# Tuning a minibinder against ribosomal protein bS20

The target is the bacterial small ribosomal subunit protein bS20.

Target sequence: MANIKSAIKRAELNVKQNNRNSAQKSAMRSAIKAFEANPNEELFRAASSSIDKAKSKGLIHKNKASRDKARLASKLAK

Starting minibinder: SEKEMRKKMIKQANKILKKLRKSTRESKAMKEAIHEFEDKLPEIGEKVEEALEEAEDILDNIIFLNGQAIILIEAIIEELKQ

This is the structural model for those sequences.
């Protein structure tokens, strides 16, 4: 039933989900920066996992996910 | 009359919906263009890459906010039709 009160509640729930999605993207970027500052296997796994989760939720484009993971992997091998 | 006023309000609300939907379509197209640009020029530099990420985040926010406005305006139209 699409009344105004229902629509307001749906919009409020959408805002909560959007805030969670934004926080997840921010956490992914922080994990990437942490790895770049101190490349090691533990931080690589954390950053790579965060990238994979964001991709699976559709928060980032699959091509960006692949590019970022490849870039991080090349830094670990050095 | 009240019925005529409601029809005018519905017509105006539908014009707003049309603009919001167009803005959403255009923002989605701009996001795809950013990804295509990044795919073709992978060595564009860290500063440009960061600016493109910020632009995409802004486009995502535009799309999201348009969606919330559309939800509310559609509910208003349904109320006015009753």
């Amino acid at each position: 039933m699409a009344n105004i009160k229902s629509a307001i509640k749906r919009a409020e729930l959408n805002v909560k989900q959007n805030n969670r999605n934004s926080a997840q993207k921010s956490a992914m970027r922080s994990a990437i920066k942490a790895f770049e500052a101190n490349p090691n296997e533990e931080l690589f796994r954390a950053a790579s996992s965060s990238i994979d989760k964001a991709k699976s939720k559709g928060l980032i484009h699959k091509n960006k996910a692949s590019r970022d993971k490849a870039r991080l992997a090349s830094k670990l091998a050095k | 009359s009240e019925k005529e006023m409601r029809k005018k309000m519905i017509k105006q609300a539908n014009k707003i919906l049309k603009k919001l939907r167009k803005s959403t379509r255009e923002s989605k197209a701009m996001k795809e263009a950013i990804h295509e640009f990044e795919d073709k020029l992978p060595e564009i530099g860290e500063k440009v890459e960061e600016a493109l990420e910020e632009a995409e985040d802004i486009l995502d926010n535009i799309i999201f906010l348009n969606g919330q406005a559309i939800i509310l305006i559609e509910a208003i139209i349904e109320e006015l039709k009753q």

Every structure described here, like every gain, loss or unchanged outcome, is a computational estimate rather than a measurement.

## Along the binder's second helix

Step 1. With the starting design as the reference, what does the binder mutation E53W do?

Result: It is predicted to bind worse. E53 forms salt bridges with target R29 and K64, whereas the tryptophan variant cannot be placed reliably on the target. A bulky neutral ring probably cannot replace a carboxylate between these positive charges.

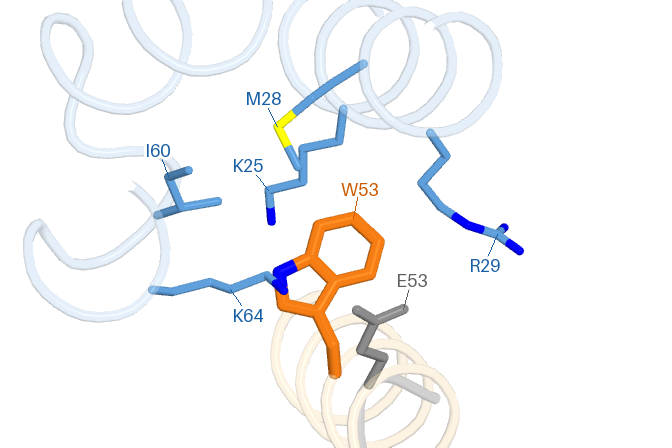
E53W, with the old side chain in gray, the new one in orange and target residues, including R29 and K64, in blue. In every panel, a dashed line is a polar contact in that particular model; the description keeps to bonds found in a majority of the models.

Step 2. What about A75E, farther along the helix?

Result: The modelled interaction gets weaker. A75 rests against target I4, and with glutamate no dependable binding arrangement emerges. Putting a charge against that hydrophobic side chain may be costly.

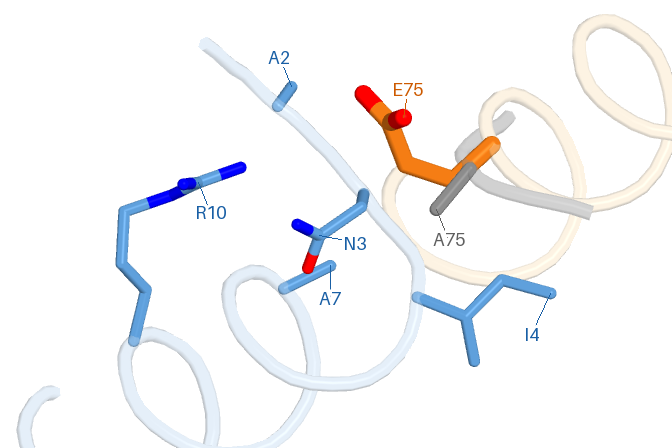
A75E near target I4, A7 and R10.

Step 3. How does Q68E, from amide to acid, fare?

Result: It is expected to hurt. Q68 touches target N14 and hydrogen bonds to it, but the mutant's placement is uncertain. Glutamate keeps the shape while adding charge and losing the ability to donate a hydrogen bond, and either difference could matter.

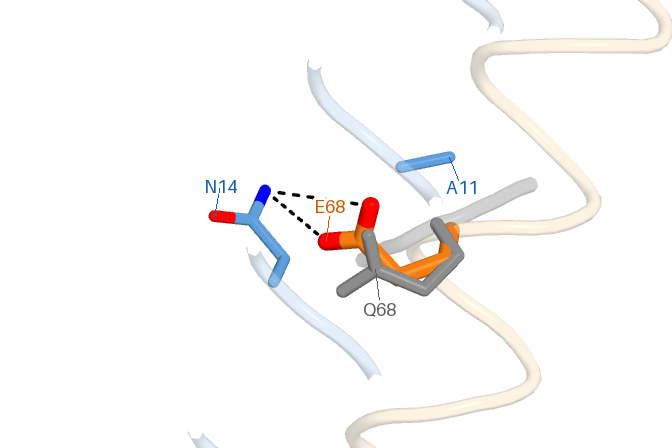
Q68E beside target A11 and N14.

Step 4. What happens with D57A?

Result: Binding is less likely, by the model. D57 makes salt bridges to target K25 and R29. Alanine can make neither, which may be why no well-defined complex is predicted.

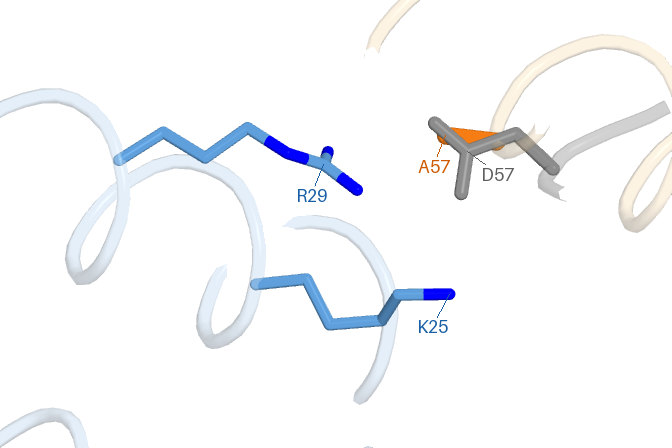
D57A with target K25 and R29.

Step 5. How does leucine do in E53L?

Result: It is predicted to be damaging. As with tryptophan, the binding geometry becomes uncertain. Two differently sized neutral replacements both fall short, suggesting that glutamate's pairing with target R29 and K64 matters.

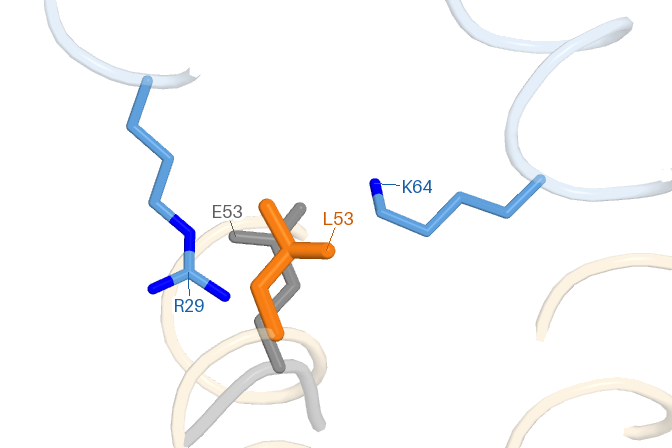
E53L beside target R29 and K64.

Step 6. What does an aromatic ring do in A75Y?

Result: It is predicted to be tolerated, with about the same binding. Tyrosine keeps alanine's contact with target I4 and reaches A7, while binder Q68 gains a hydrogen bond to the backbone of target A11. However, binder L72 leaves target A7 and I8, and Q68 loses its packing against target N14. These changes may cancel, and the starting design remains the reference.

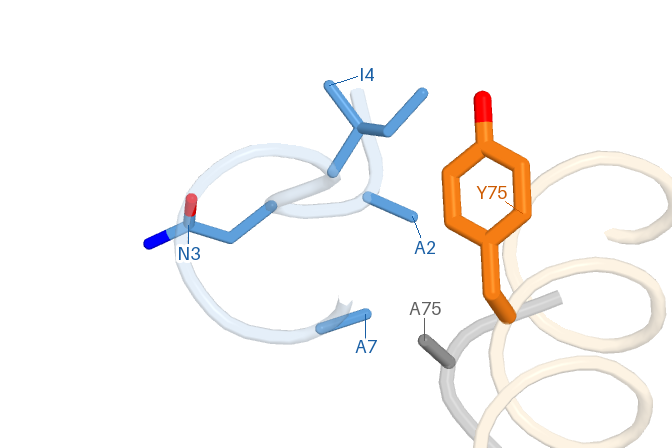
A75Y near target I4 and A7.

Step 7. What follows from I71L, a swap between isomers?

Result: The design is predicted to bind far better. I71 touches target A7, whereas L71 lies against R10 and A11, about a turn along the target helix. Leucine branches farther from the backbone, which plausibly fits it to the alanine methyl group and the arginine's hydrocarbon stem. I71L is carried into the new reference.

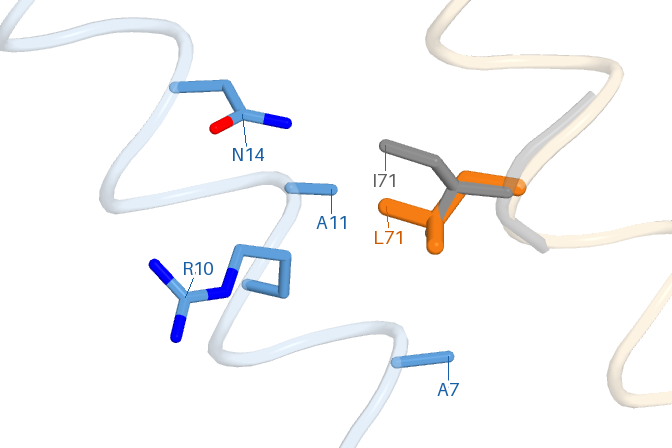
I71L among target A7, R10, A11 and N14.

Step 8. What does E53D, a shorter acid, do to this reference?

Result: The modelled interaction weakens. Here E53 leans on target R29 and forms salt bridges with both R29 and K64, but D53 retains only the K64 bridge. The position appears to need reach as well as charge.

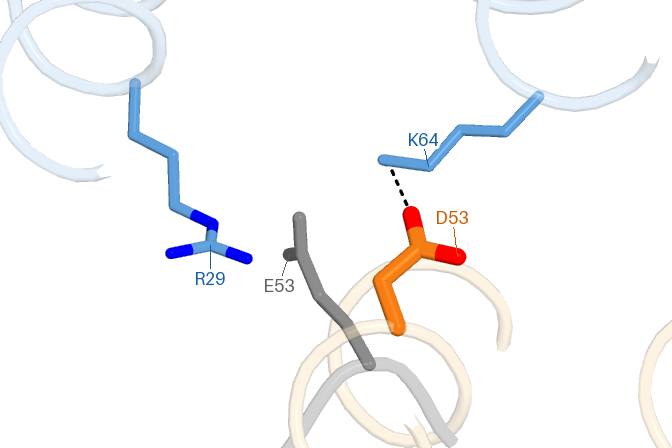
E53D with target R29 and K64.

Step 9. How does F64H, one ring for another, turn out?

Result: It is predicted to bind much worse. Binder F64 covers target N14, V15 and N18, while the histidine variant finds no convincing fit. A smaller, more polar ring is probably a poor match for the surface around the valine.

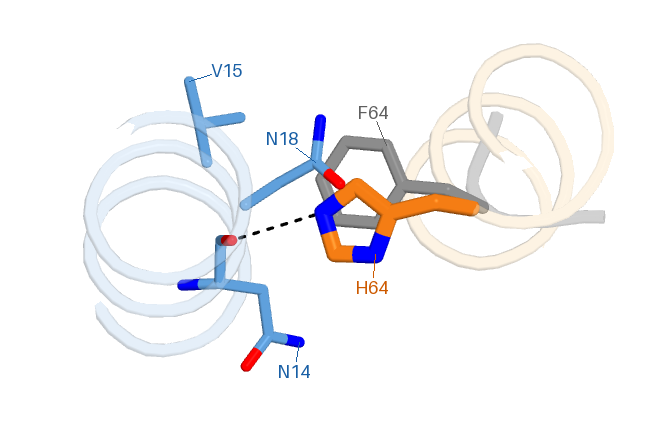
F64H beside target N14, V15 and N18.

## The first helix and the charged patch

Step 10. What is the effect of H35N, in the binder's first helix?

Result: It is expected to help. Asparagine preserves histidine's contact with target H61 and adds hydrogen bonding to target R67, including through the backbone. Its compact amide seems well placed to accept a hydrogen bond from arginine. The reference now carries I71L/H35N.

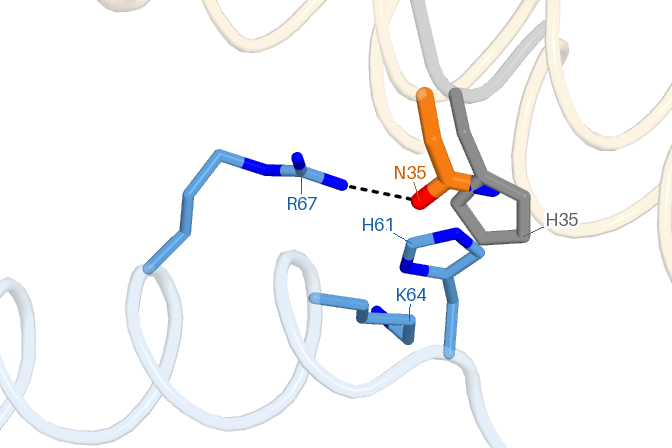
H35N near target H61, K64 and R67.

Step 11. What does reversing a charge with E54R do?

Result: By the model, the design is less likely to bind. E54 has no consistent target partner, but R54 brings a positive charge close to target R29, making repulsion a likely cause. Binder Q68 also loses the packing and backbone hydrogen bond it has with target A11 in the reference.

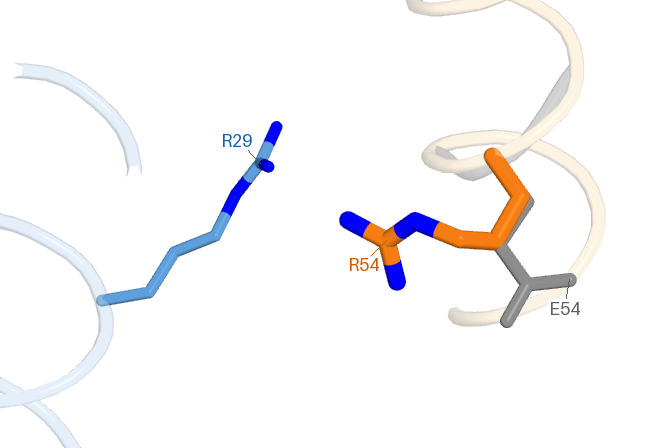
E54R beside target R29.

Step 12. How does a longer amide fare in N35Q?

Result: The modelled interaction gets much weaker. Glutamine still touches target H61 but lacks asparagine's hydrogen bonds to R67. Binder E32 loses its hydrogen bond to H61, E38 and E53 lose packing against target R67 and R29 respectively, and binder E49 and E53 now sit near the like-charged target D68. The extra methylene may misplace the amide and shift the surrounding interface.

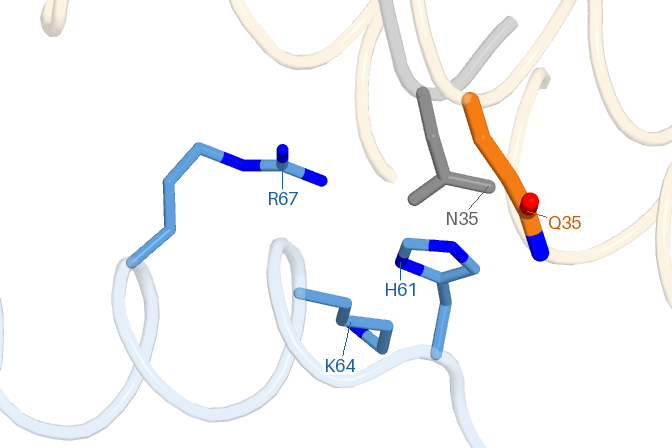
N35Q with target H61, K64 and R67.

## Facing the target's N-terminal end

Step 13. With N35 in place, what does the reversion L71I do?

Result: It is predicted to be highly damaging. The side chain gives up target R10 and A11 and returns to A7. This mirrors step 7, so the preference for leucine holds with either histidine or asparagine at binder position 35.

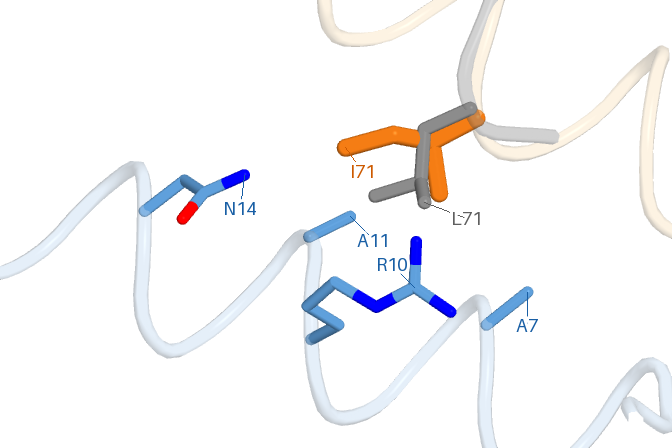
L71I among target A7, R10, A11 and N14.

Step 14. What about the smaller side chain of L71V?

Result: It is predicted to bind far worse. Valine also contacts target A7 instead of R10 and A11, and the backbone hydrogen bond between binder N35 and target R67 disappears. Like isoleucine, valine branches right next to the backbone, supporting the idea that shape matters here.

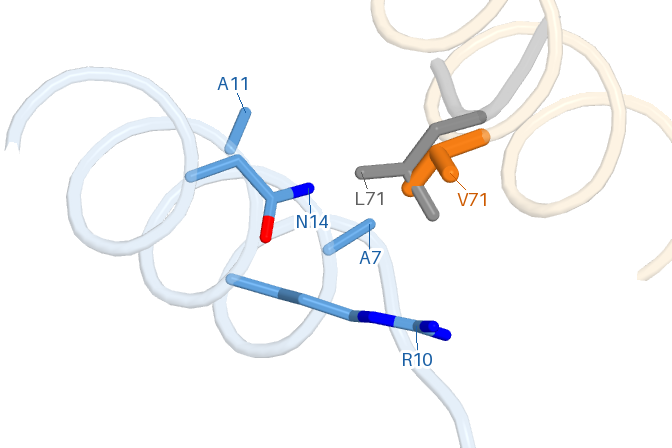
L71V near target A7, R10, A11 and N14.

Step 15. What comes of shortening an acid with E79D?

Result: The modelled interaction stays about as strong. Aspartate maintains glutamate's contact with target I4 and adds a hydrogen bond to the backbone of target M1, while binder I76 also meets I4. The added contacts do not explain the flat outcome, and the mutation is not kept.

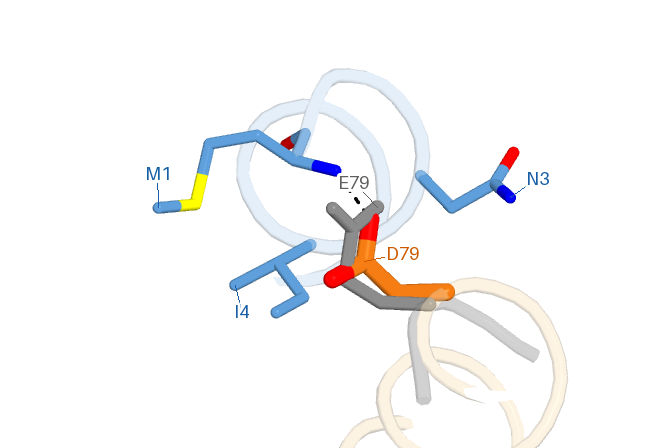
E79D beside target M1, N3 and I4.

Step 16. How does an aromatic side chain fare in L71F?

Result: It is expected to hurt greatly. Phenylalanine touches target A7 and R10 but misses leucine's contact with A11. Binder Q68 loses its hold on A11 too, and binder E53 no longer packs against target R29. Binder L72 picks up A11 and binder E50 pairs with target K33, but binder E46 nears the like-charged target E36. The ring may be bulky enough to displace the helix.

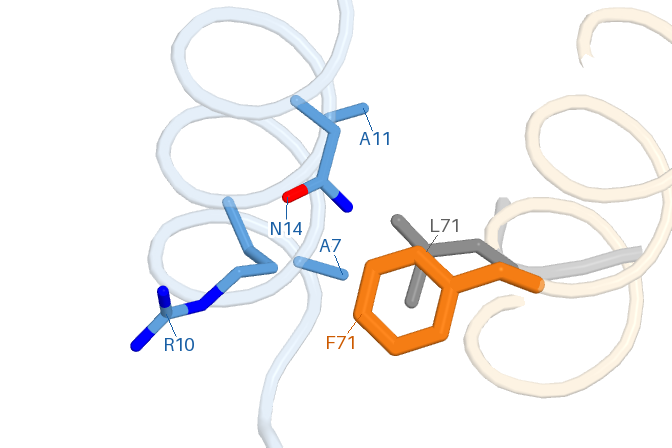
L71F with target A7, R10, A11 and N14.

## The whole interface

The best design carries H35N/I71L and is predicted to bind far better than the start, with a confidently modelled interface.

Final sequence: SEKEMRKKMIKQANKILKKLRKSTRESKAMKEAINEFEDKLPEIGEKVEEALEEAEDILDNIIFLNGQAILLIEAIIEELKQ

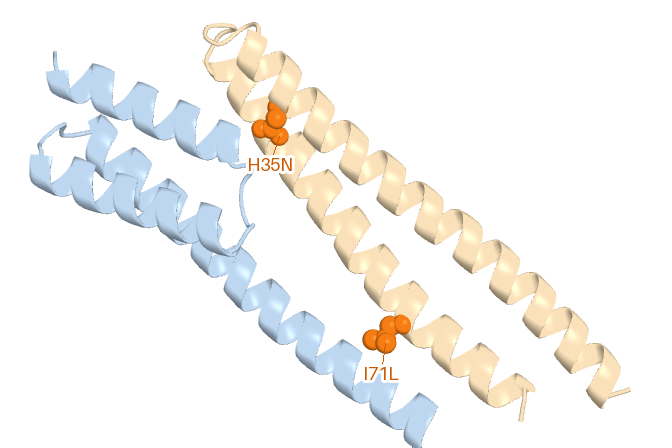
The final complex, with the target in pale blue, the binder in pale orange and the H35N and I71L side chains as orange spheres.

Along the target's N-terminal helix, the predictions favor carefully shaped side chains. Leucine at binder position 71 fits target R10 and A11, where isoleucine, valine and phenylalanine all do much worse. Binder F64 is preferred to histidine over target N14, V15 and N18, and the neutral amide of binder Q68 is preferred to an acid beside target A11 and N14. Near target I4 there is more freedom: binder position 75 accepts alanine or tyrosine, though not glutamate, and position 79 accepts either acid.

Across the target's basic surface, the predictions favor acids and hydrogen bond partners of suitable length. Binder E53 spans target R29 and K64, and binder D57 links target K25 and R29. At binder position 35, asparagine engages target R67 in a way that histidine and glutamine do not. Binder E38, D39 and D60 add salt bridges in the model, although no step tests them. The changes to avoid are removing the acids at 53 and 57, shortening the one at 53, lengthening the amide at 35 and placing a positive charge near target R29.